User: An asparagine sits between a tryptophan and a tyrosine in a loop of my target, a DUF374 domain-containing protein from Alphaproteobacteria. I have a nanobody design against that loop and the neighbouring helices.

Target: MIKKILQHEYVQEFIGWMIAFYIKICFNTSLWYMKNDEEIKKILKKNRRIIVIFWHNRLLMAAYCWNYNKPFKMLISSHRDGRIISNAVAYLGIQTIKGSSNKNKISSAKEILNNLRMHNVIGITPDGPRGPKEKIKDGIISLLKKTNATIIPLSYSAKFKFRFNSWDKFIFVTPFNKFVAVWGNAIEYNKRKKIEENLNIIQNELNRVTKLSENLSK

Starting nanobody: EVQLVESGGGLVQAGGSLRLFCAASGFIIFVYNMAWLRQAPGKRREWVAMIRGLGNGNYADSVKDRFTISRDNAKNTVSLQMNSLKPEDTAIYFCAASKKMYAFDPSYYDHWGQGTQVTVSS

Co-folded model of the target and the binder:
């Protein structure tokens, strides 16, 4: 039993390493284009609390969209799929914040706020970990209210891609490719608007940059 | 043995140009972020330029449009073309490599060269 547990942990670490190595190969063999990155650069100079949002199905290469002189951390679920992704991004040098699991949701939210106060930029998948696909959940609004953070959407696409048959239609990419990442416009929570209106604004902007990245990566 | 060896430093007049070279041995630079950092007398080491993958270099504001970083994965080398040099560019220049996907802070680098002196006279 103890050997099986140790073997399982080594297998998961090896899988994480293999995924990270594959991500590195995809990046280092491909052309990368970054669109509208003046918006993120402008916000970074203002020392605002920043939350980057991107769809769960874009997790594979999301880390390589970050190329700015500020620490970046990803909020990753503590479920099995989140552990594999967390291991992979750790090998790439991205720190993670564990999402709410089975203990204390207040502890997770406090850790997010503490990181934002230290001017760490936090990446979140607003439709994860369980979906539905590409639909922003109400929890992002609660987080914005508590943190007074600025949201900035991010999406990317590639010329050569495949979609897994999963709830999020996870995008898998190949080496020797063309990637286009698109930064959206910064969004502030508007207290004068209904929660649904705030969600729709965020939803529409993330969809817009996603579609633009797909059109430009052809 | 992992090694980064810089060359091409020297004394140059203000407004002049210099090209630094960095040769890597004991590892393959292909999947590394390669960078140049510099340390002026009495100052902390600062990031100058970084190159990731096949893309263009990323540069500190103080050297943007004057310096060009490039890599040759086949020769396992990195270079820094420095144009329009100013006396404030005087420093020891270090080649460095990081496994991390970005590395602006010196603490992120896994391998360091010994450095090469660049002196810009007025």
């Amino acid at each position: 039993m103890i050997k099986k547990i140790l073997q399982h942990e080594y297998v998961q670490e090896f899988i994480g390493w293999m995924i990270a190595f594959y991500i590195k190969i995809c990046f280092n063999t491909s052309l990368w284009y970054m669109k509208n990155d003046e918006e993120i650069k402008k916000i970074l100079k203002k020392n605002r609390r920043i939350i980057v949002i991107f769809w769960h199905n874009r997790l594979l290469m999301a880390a390589y969209c970050w190329n700015y002189n500020k620490p970046f951390k990803m909020l990753i679920s503590s479920h099995r799929d989140g552990r594999i992704i967390s291991n992979a991004v750790a090998y790439l040098g991205i720190q993670t914040i564990k999402g709410s699991s089975n203990k204390n949701k207040i502890s997770s939210a406090k850790e997010i706020l503490n990181n934002l106060r230290m001017h760490n930029v936090i990446g979140i998948t607003p439709d994860g970990p369980r979906g539905p696909k590409e639909k922003i959940k109400d929890g992002i609004i609660s987080l914005l209210k508590k943190t007074n953070a600025t949201i900035i959407p991010l999406s990317y696409s590639a010329k050569f891609k495949f979609r897994f048959n999963s709830w999020d239609k996870f995008i898998f990419v190949t080496p020797f490719n063309k990637f286009v990442a698109v930064w959206g416009n910064a969004i502030e929570y508007n207290k004068r608007k209904k929660i649904e209106e705030n969600l729709n604004i965020i939803q529409n902007e993330l969809n817009r940059v996603t579609k633009l990245s797909e059109n430009l990566s052809k | 043995e992992v090694q980064l060896v810089e060359s091409g430093g020297g004394l140059v007049q203000a407004g002049g140009s210099l090209r630094l070279f960095c040769a890597a041995s004991g590892f393959i630079i292909f999947v590394y972020n390669m960078a140049w950092l510099r340390q002026a007398p009495g100052k902390r080491r600062e990031w100058v330029a970084m190159i990731r993958g096949l893309g263009n270099g990323n540069y500190a504001d103080s050297v943007k449009d004057r310096f060009t970083i490039s890599r040759d994965n086949a020769k396992n080398t990195v270079s820094l073309q420095m144009n329009s040099l100013k006396p404030e560019d005087t420093a020891i220049y270090f080649c460095a490599a990081s496994k991390k996907m970005y590395a602006f802070d010196p603490s992120y680098y896994d391998h360091w060269g010994q450095g090469t002196q660049v002196t810009v006279s007025s």

How are swaps in the nanobody judged?

Reply: All structures and effects on binding here are computed by a model, not measured. Each variant is compared with the parent, meaning the best design so far. Numbering runs sequentially along each chain and follows no antibody scheme.

User: What does Arg52→Gln do in CDR2?

Reply: Predicted binding is weaker. Arg52 lies against the target's Phe27 and Asn67 and hydrogen-bonds to its backbone at Tyr64 and Trp66. Glutamine keeps only the Phe27 contact, probably because it is too short to reach that backbone.

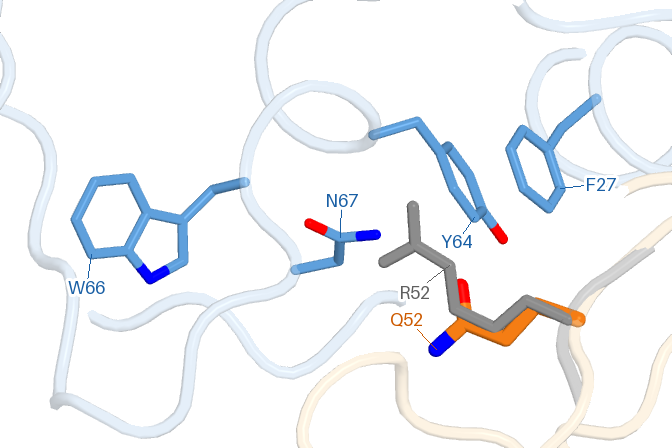
Arg52→Gln, with the old side chain in gray, the new one in orange, and target Phe27, Tyr64, Trp66 and Asn67 in blue. The close-ups each come from a single predicted structure, whose polar contacts are dashed; a bond that most other predictions lack is treated as absent in the text.

User: And Met101→Ser in CDR3?

Reply: It scores above the parent and is carried forward. Methionine touches target Ala63, Tyr64, Trp66, Leu92 and Ile94, with a backbone-to-backbone hydrogen bond to Leu92. Serine keeps that bond and the packing against Ala63 and Tyr64, while its hydroxyl bonds to the backbone of Ala63 and Leu92. Satisfying those polar groups in a small space seems to outweigh the lost hydrophobic contact.

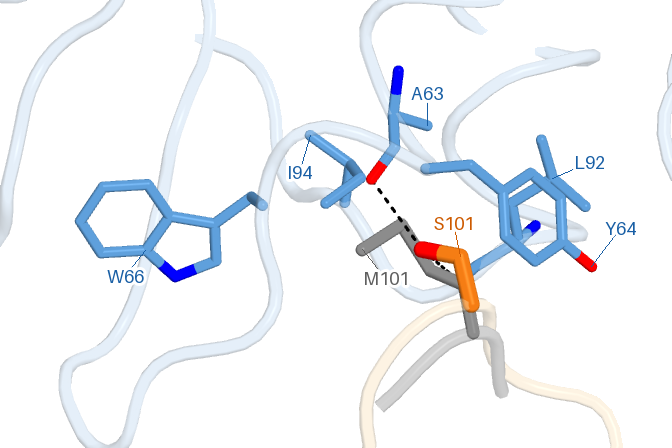
Met101→Ser beside target Ala63, Tyr64, Trp66, Leu92 and Ile94.

User: What about Arg52→Leu?

Reply: Predicted binding is much weaker. In this parent, arginine touches target Phe27, Tyr64 and Asn67 and bonds to the Tyr64 backbone. Leucine's side chain cannot make that bond, but the variant has no reliable modelled placement, so its contacts are unknown.

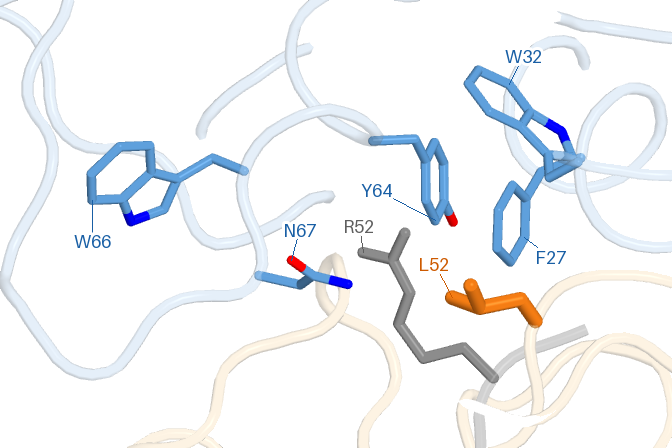
Arg52→Leu with target Phe27, Trp32, Tyr64, Trp66 and Asn67.

User: How does Met50→His in CDR2 fare?

Reply: Predicted binding is improved, so the parent now carries His50 along with Ser101. Methionine only grazes target Asn67, whereas histidine hydrogen-bonds to it. A ring nitrogen is plausibly a better partner for that amide than a largely nonpolar side chain.

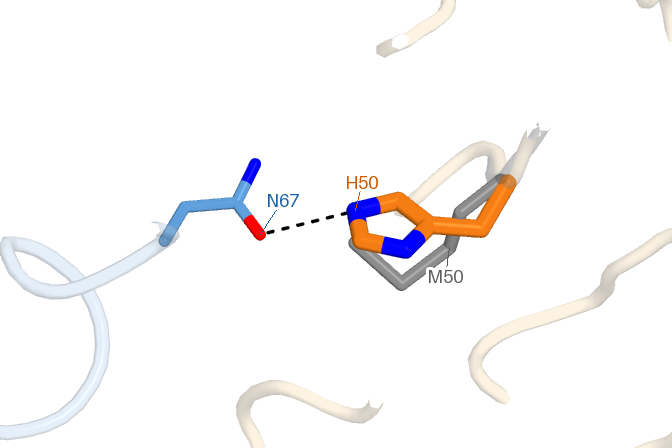
Met50→His next to target Asn67.

User: What happens with Arg52→Glu?

Reply: The variant scores far below the parent. It cannot be placed on the target with confidence, so any explanation is tentative. Arginine donates hydrogen bonds to the target backbone at Tyr64 and Trp66, while a negatively charged glutamate cannot donate and may repel the carbonyl oxygens.

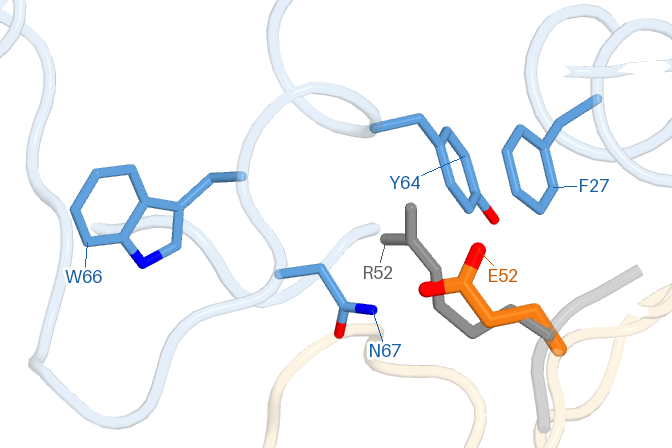
Arg52→Glu laid onto the parent's pose, with target Phe27, Tyr64, Trp66 and Asn67.

User: And Ser101→Trp?

Reply: Predicted binding is greatly reduced. Tryptophan rests against target Ala63, Tyr64, Leu92 and Ile94, but serine's hydrogen bonds to Leu92 are gone. Binder Tyr102 also loses its bond to the target's Phe72 backbone and now touches target Lys70, while binder Asn58 gains a bond to target Asn67. The bulky ring seems to push CDR3 out of position.

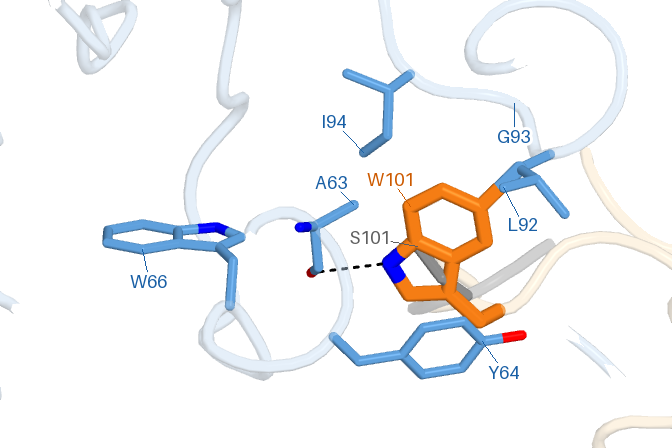
Ser101→Trp among target Ala63, Tyr64, Trp66, Leu92, Gly93 and Ile94.

User: What does Tyr102→Arg do, next door in CDR3?

Reply: It makes predicted binding much weaker. Tyrosine nestles against target Trp66, Phe72 and Ile94 and bonds to the Phe72 backbone. Arginine trades all that for a bond to the target's Tyr68 backbone, and binder Arg52 loses its bond to Trp66. This hydrophobic patch appears to suit a ring better than a flexible, charged chain.

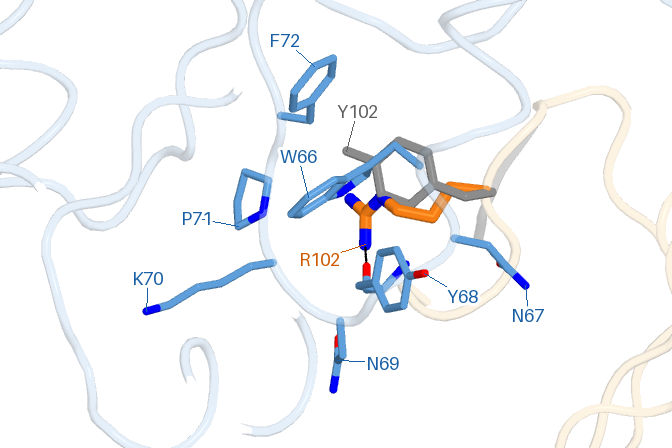
Tyr102→Arg alongside the target stretch from Trp66 to Phe72.

User: How about His50→Phe?

Reply: This scores far below the parent. Histidine's hydrogen bond to target Asn67 gives way to a glancing contact. Both phenylalanine and methionine lack that bond, which suggests that histidine's polarity matters more than its ring shape.

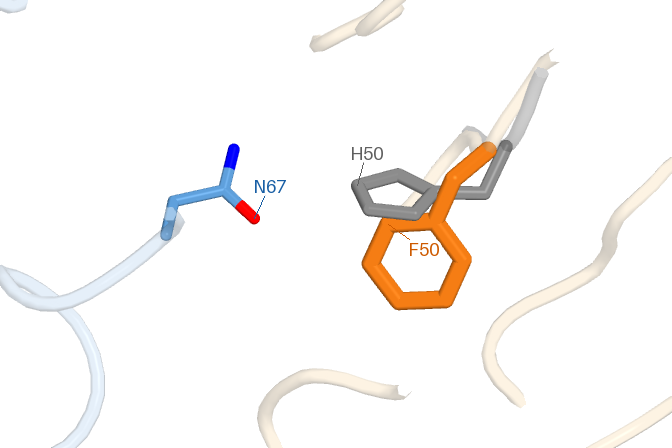
His50→Phe next to target Asn67.

User: And Asn58→Tyr in CDR2?

Reply: Predicted binding is essentially unchanged, and the parent keeps Asn58. Asparagine just brushes target Asn67, while tyrosine makes fuller contact with it. The contacts don't explain why that brings no gain.

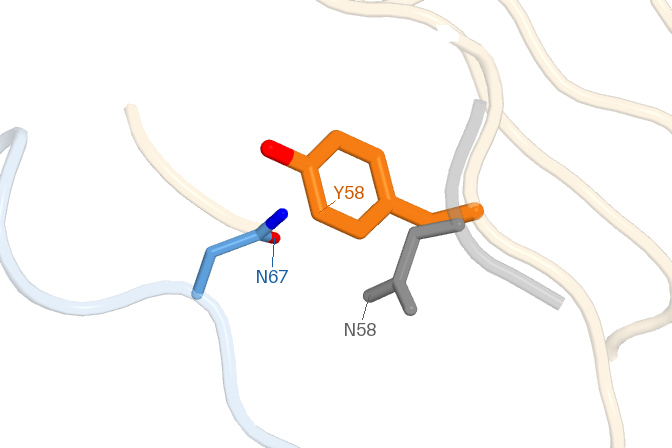
Asn58→Tyr beside target Asn67.

User: What about Phe30→Leu in CDR1?

Reply: Predicted binding is reduced. Phenylalanine covers Asn28 and Thr29 on a target helix, but leucine reaches only Asn28. The broader ring probably spans this surface better.

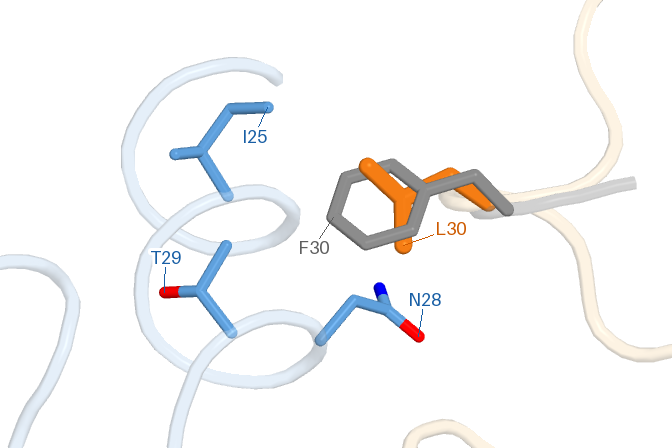
Phe30→Leu with target Ile25, Asn28 and Thr29.

User: How does Phe104→Thr in CDR3 compare?

Reply: It scores far below the parent. Phenylalanine lies along the target loop at Asn67, Tyr68 and Asn69. Threonine replaces that packing with a hydrogen bond to Asn69, and binder Asn58 gains one to Asn67. The new bonds apparently cannot make up for losing the ring.

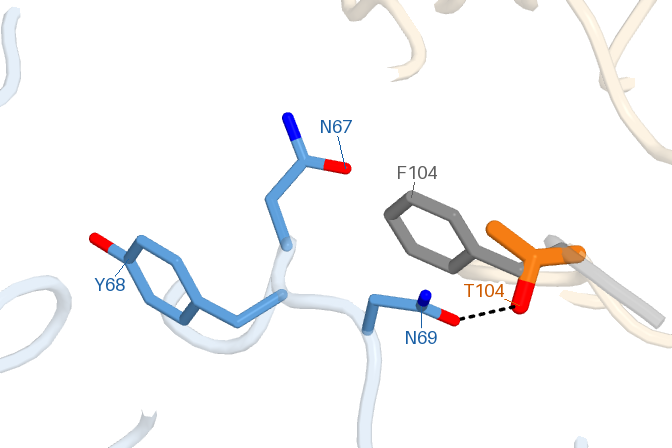
Phe104→Thr beside target Asn67, Tyr68 and Asn69.

User: And Tyr102→Gly?

Reply: Predicted binding is sharply reduced. Tyrosine's packing against target Trp66, Phe72 and Ile94 disappears, as does its bond to Phe72, and glycine only skims Trp66 and Asn67. Binder Arg52 again loses its bond to Trp66, so the tyrosine may also help seat the neighbouring part of the interface.

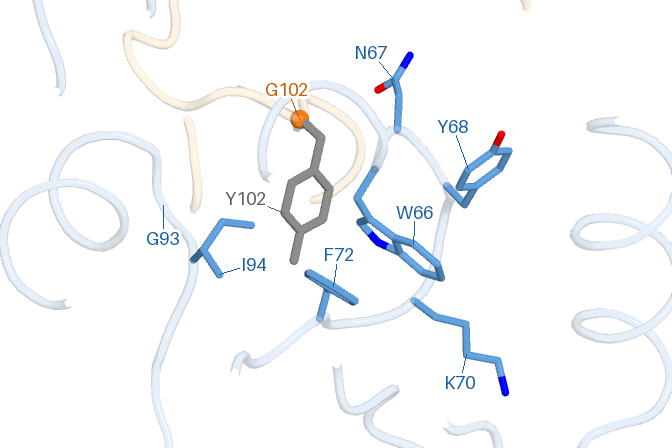
Tyr102→Gly with target residues including Trp66, Asn67, Phe72 and Ile94.

User: What does Arg52→Leu do now that the parent has His50?

Reply: Once more, predicted binding is much weaker. This time the contacts can be read: leucine touches target Phe27 but loses arginine's contact with Asn67 and its bonds to Tyr64 and Trp66. Binder Tyr102 also shifts its hydrogen bond from the target backbone at Phe72 to that at Lys70, and touches Lys70 and Pro71. Hydrophobic contact alone seems insufficient at position 52.

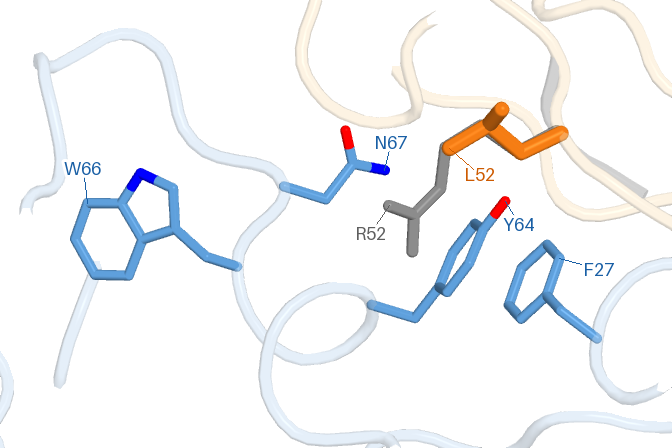
Arg52→Leu with target Phe27, Tyr64, Trp66 and Asn67.

User: And Arg52→Tyr?

Reply: The variant scores far below the parent. Tyrosine preserves the packing against target Phe27 and Asn67 and adds a hydrogen bond to Asn67, but makes none to the backbone at Tyr64 or Trp66. That points to those backbone bonds, perhaps with the positive charge, as arginine's main contribution.

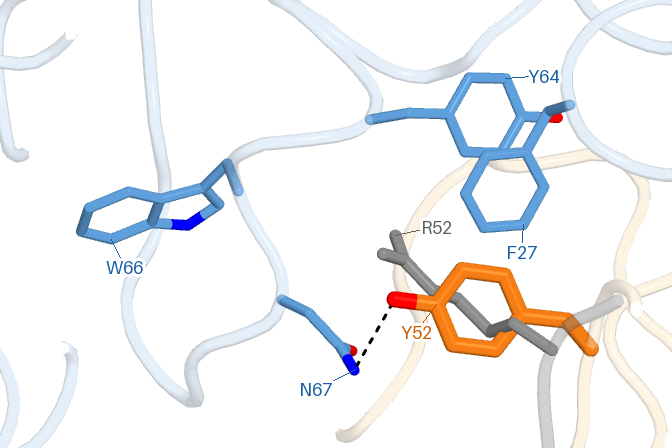
Arg52→Tyr near target Phe27, Tyr64, Trp66 and Asn67.

User: What happens with Phe104→Tyr?

Reply: Predicted binding is weaker. The ring still lies along target Asn67, Tyr68 and Asn69, its hydroxyl bonds to the Asn67 backbone, and binder Asn58 also gains a bond to Asn67. These contacts don't account for the decline, though keeping the ring may be why it is milder than with threonine.

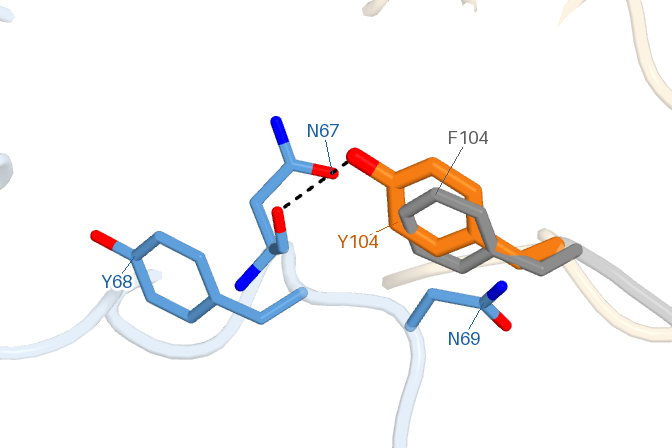
Phe104→Tyr beside target Asn67, Tyr68 and Asn69.

User: How about Val31→Gln in CDR1?

Reply: Predicted binding is greatly reduced. Valine makes only faint contact with target Ile25 and Asn28, and the variant yields no dependable arrangement of the complex, so the contacts leave the cause open. A longer polar side chain might crowd the target helix or alter CDR1's shape.

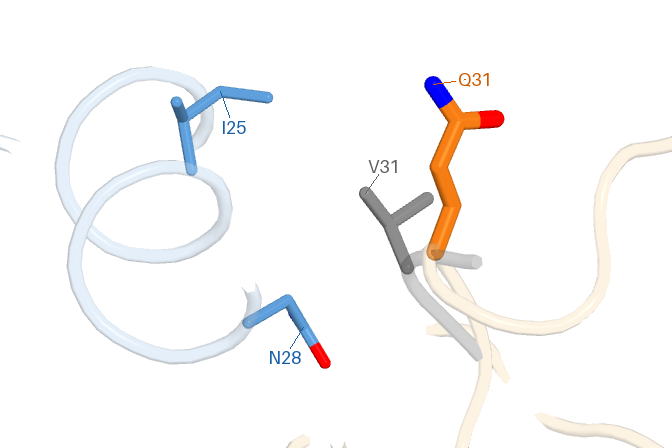
Val31→Gln laid onto the parent's pose, with target Ile25 and Asn28.

User: And Ser101→Arg?

Reply: It scores far below the parent. Serine fits against target Ala63 and Tyr64 and bonds to the Leu92 backbone, whereas the arginine variant's position on the target is uncertain. Since methionine fits here in the starting design, the trouble may be arginine's charge and bulky tip more than length alone.

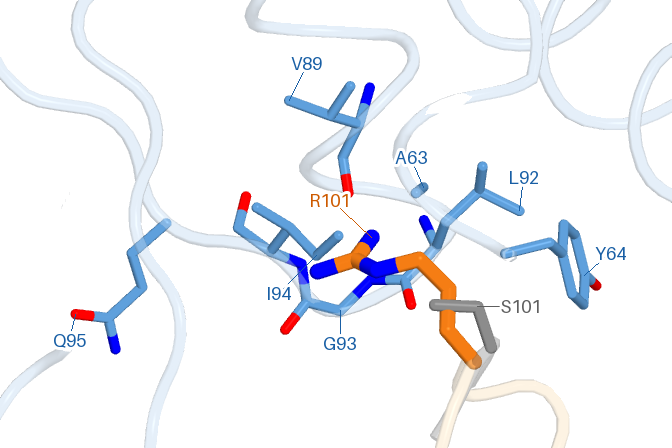
Ser101→Arg laid onto the parent's pose, with target residues including Ala63, Tyr64, Leu92 and Ile94.

User: Which design comes out best overall?

Reply: The one carrying Met50→His + Met101→Ser. Its predicted binding is much stronger than the starting nanobody's, and its interface is modelled with confidence.

Final nanobody: EVQLVESGGGLVQAGGSLRLFCAASGFIIFVYNMAWLRQAPGKRREWVAHIRGLGNGNYADSVKDRFTISRDNAKNTVSLQMNSLKPEDTAIYFCAASKKSYAFDPSYYDHWGQGTQVTVSS

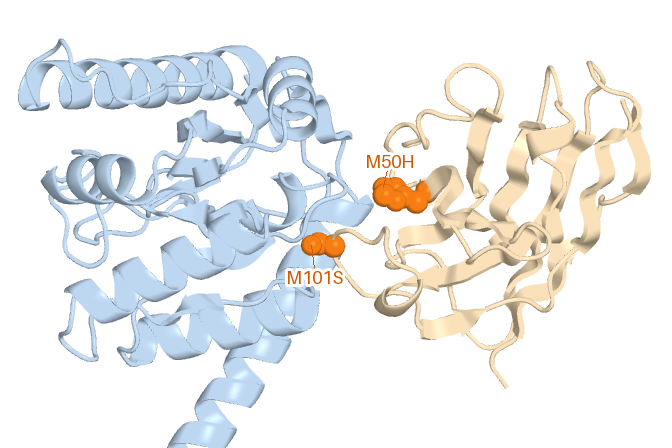
The final complex, with the target in pale blue, the binder in pale orange, and the side chains from Met50→His + Met101→Ser as orange spheres.

User: So what does this target want from a binder?

Reply: The predictions favor hydrogen bonds to the target's backbone, flanked by aromatic packing. In CDR2, that means arginine at 52, reaching the backbone of target Tyr64 and Trp66, and histidine at 50 as a polar partner for target Asn67.

In CDR3, they favor a small serine at 101, bonded to the backbone of target Leu92, tyrosine at 102 against target Trp66, Phe72 and Ile94, and phenylalanine at 104 along the target loop from Asn67 to Asn69. In CDR1, Phe30 and Val31 are each preferred to the one alternative tried, while CDR2 position 58 accepts either asparagine or tyrosine.

The predictions argue against replacing Arg52, putting a nonpolar side chain at 50 or a bulky one at 101, and removing the rings at 102 and 104. They also caution against valuing every new hydrogen bond, since several variants gain one and still score below the parent.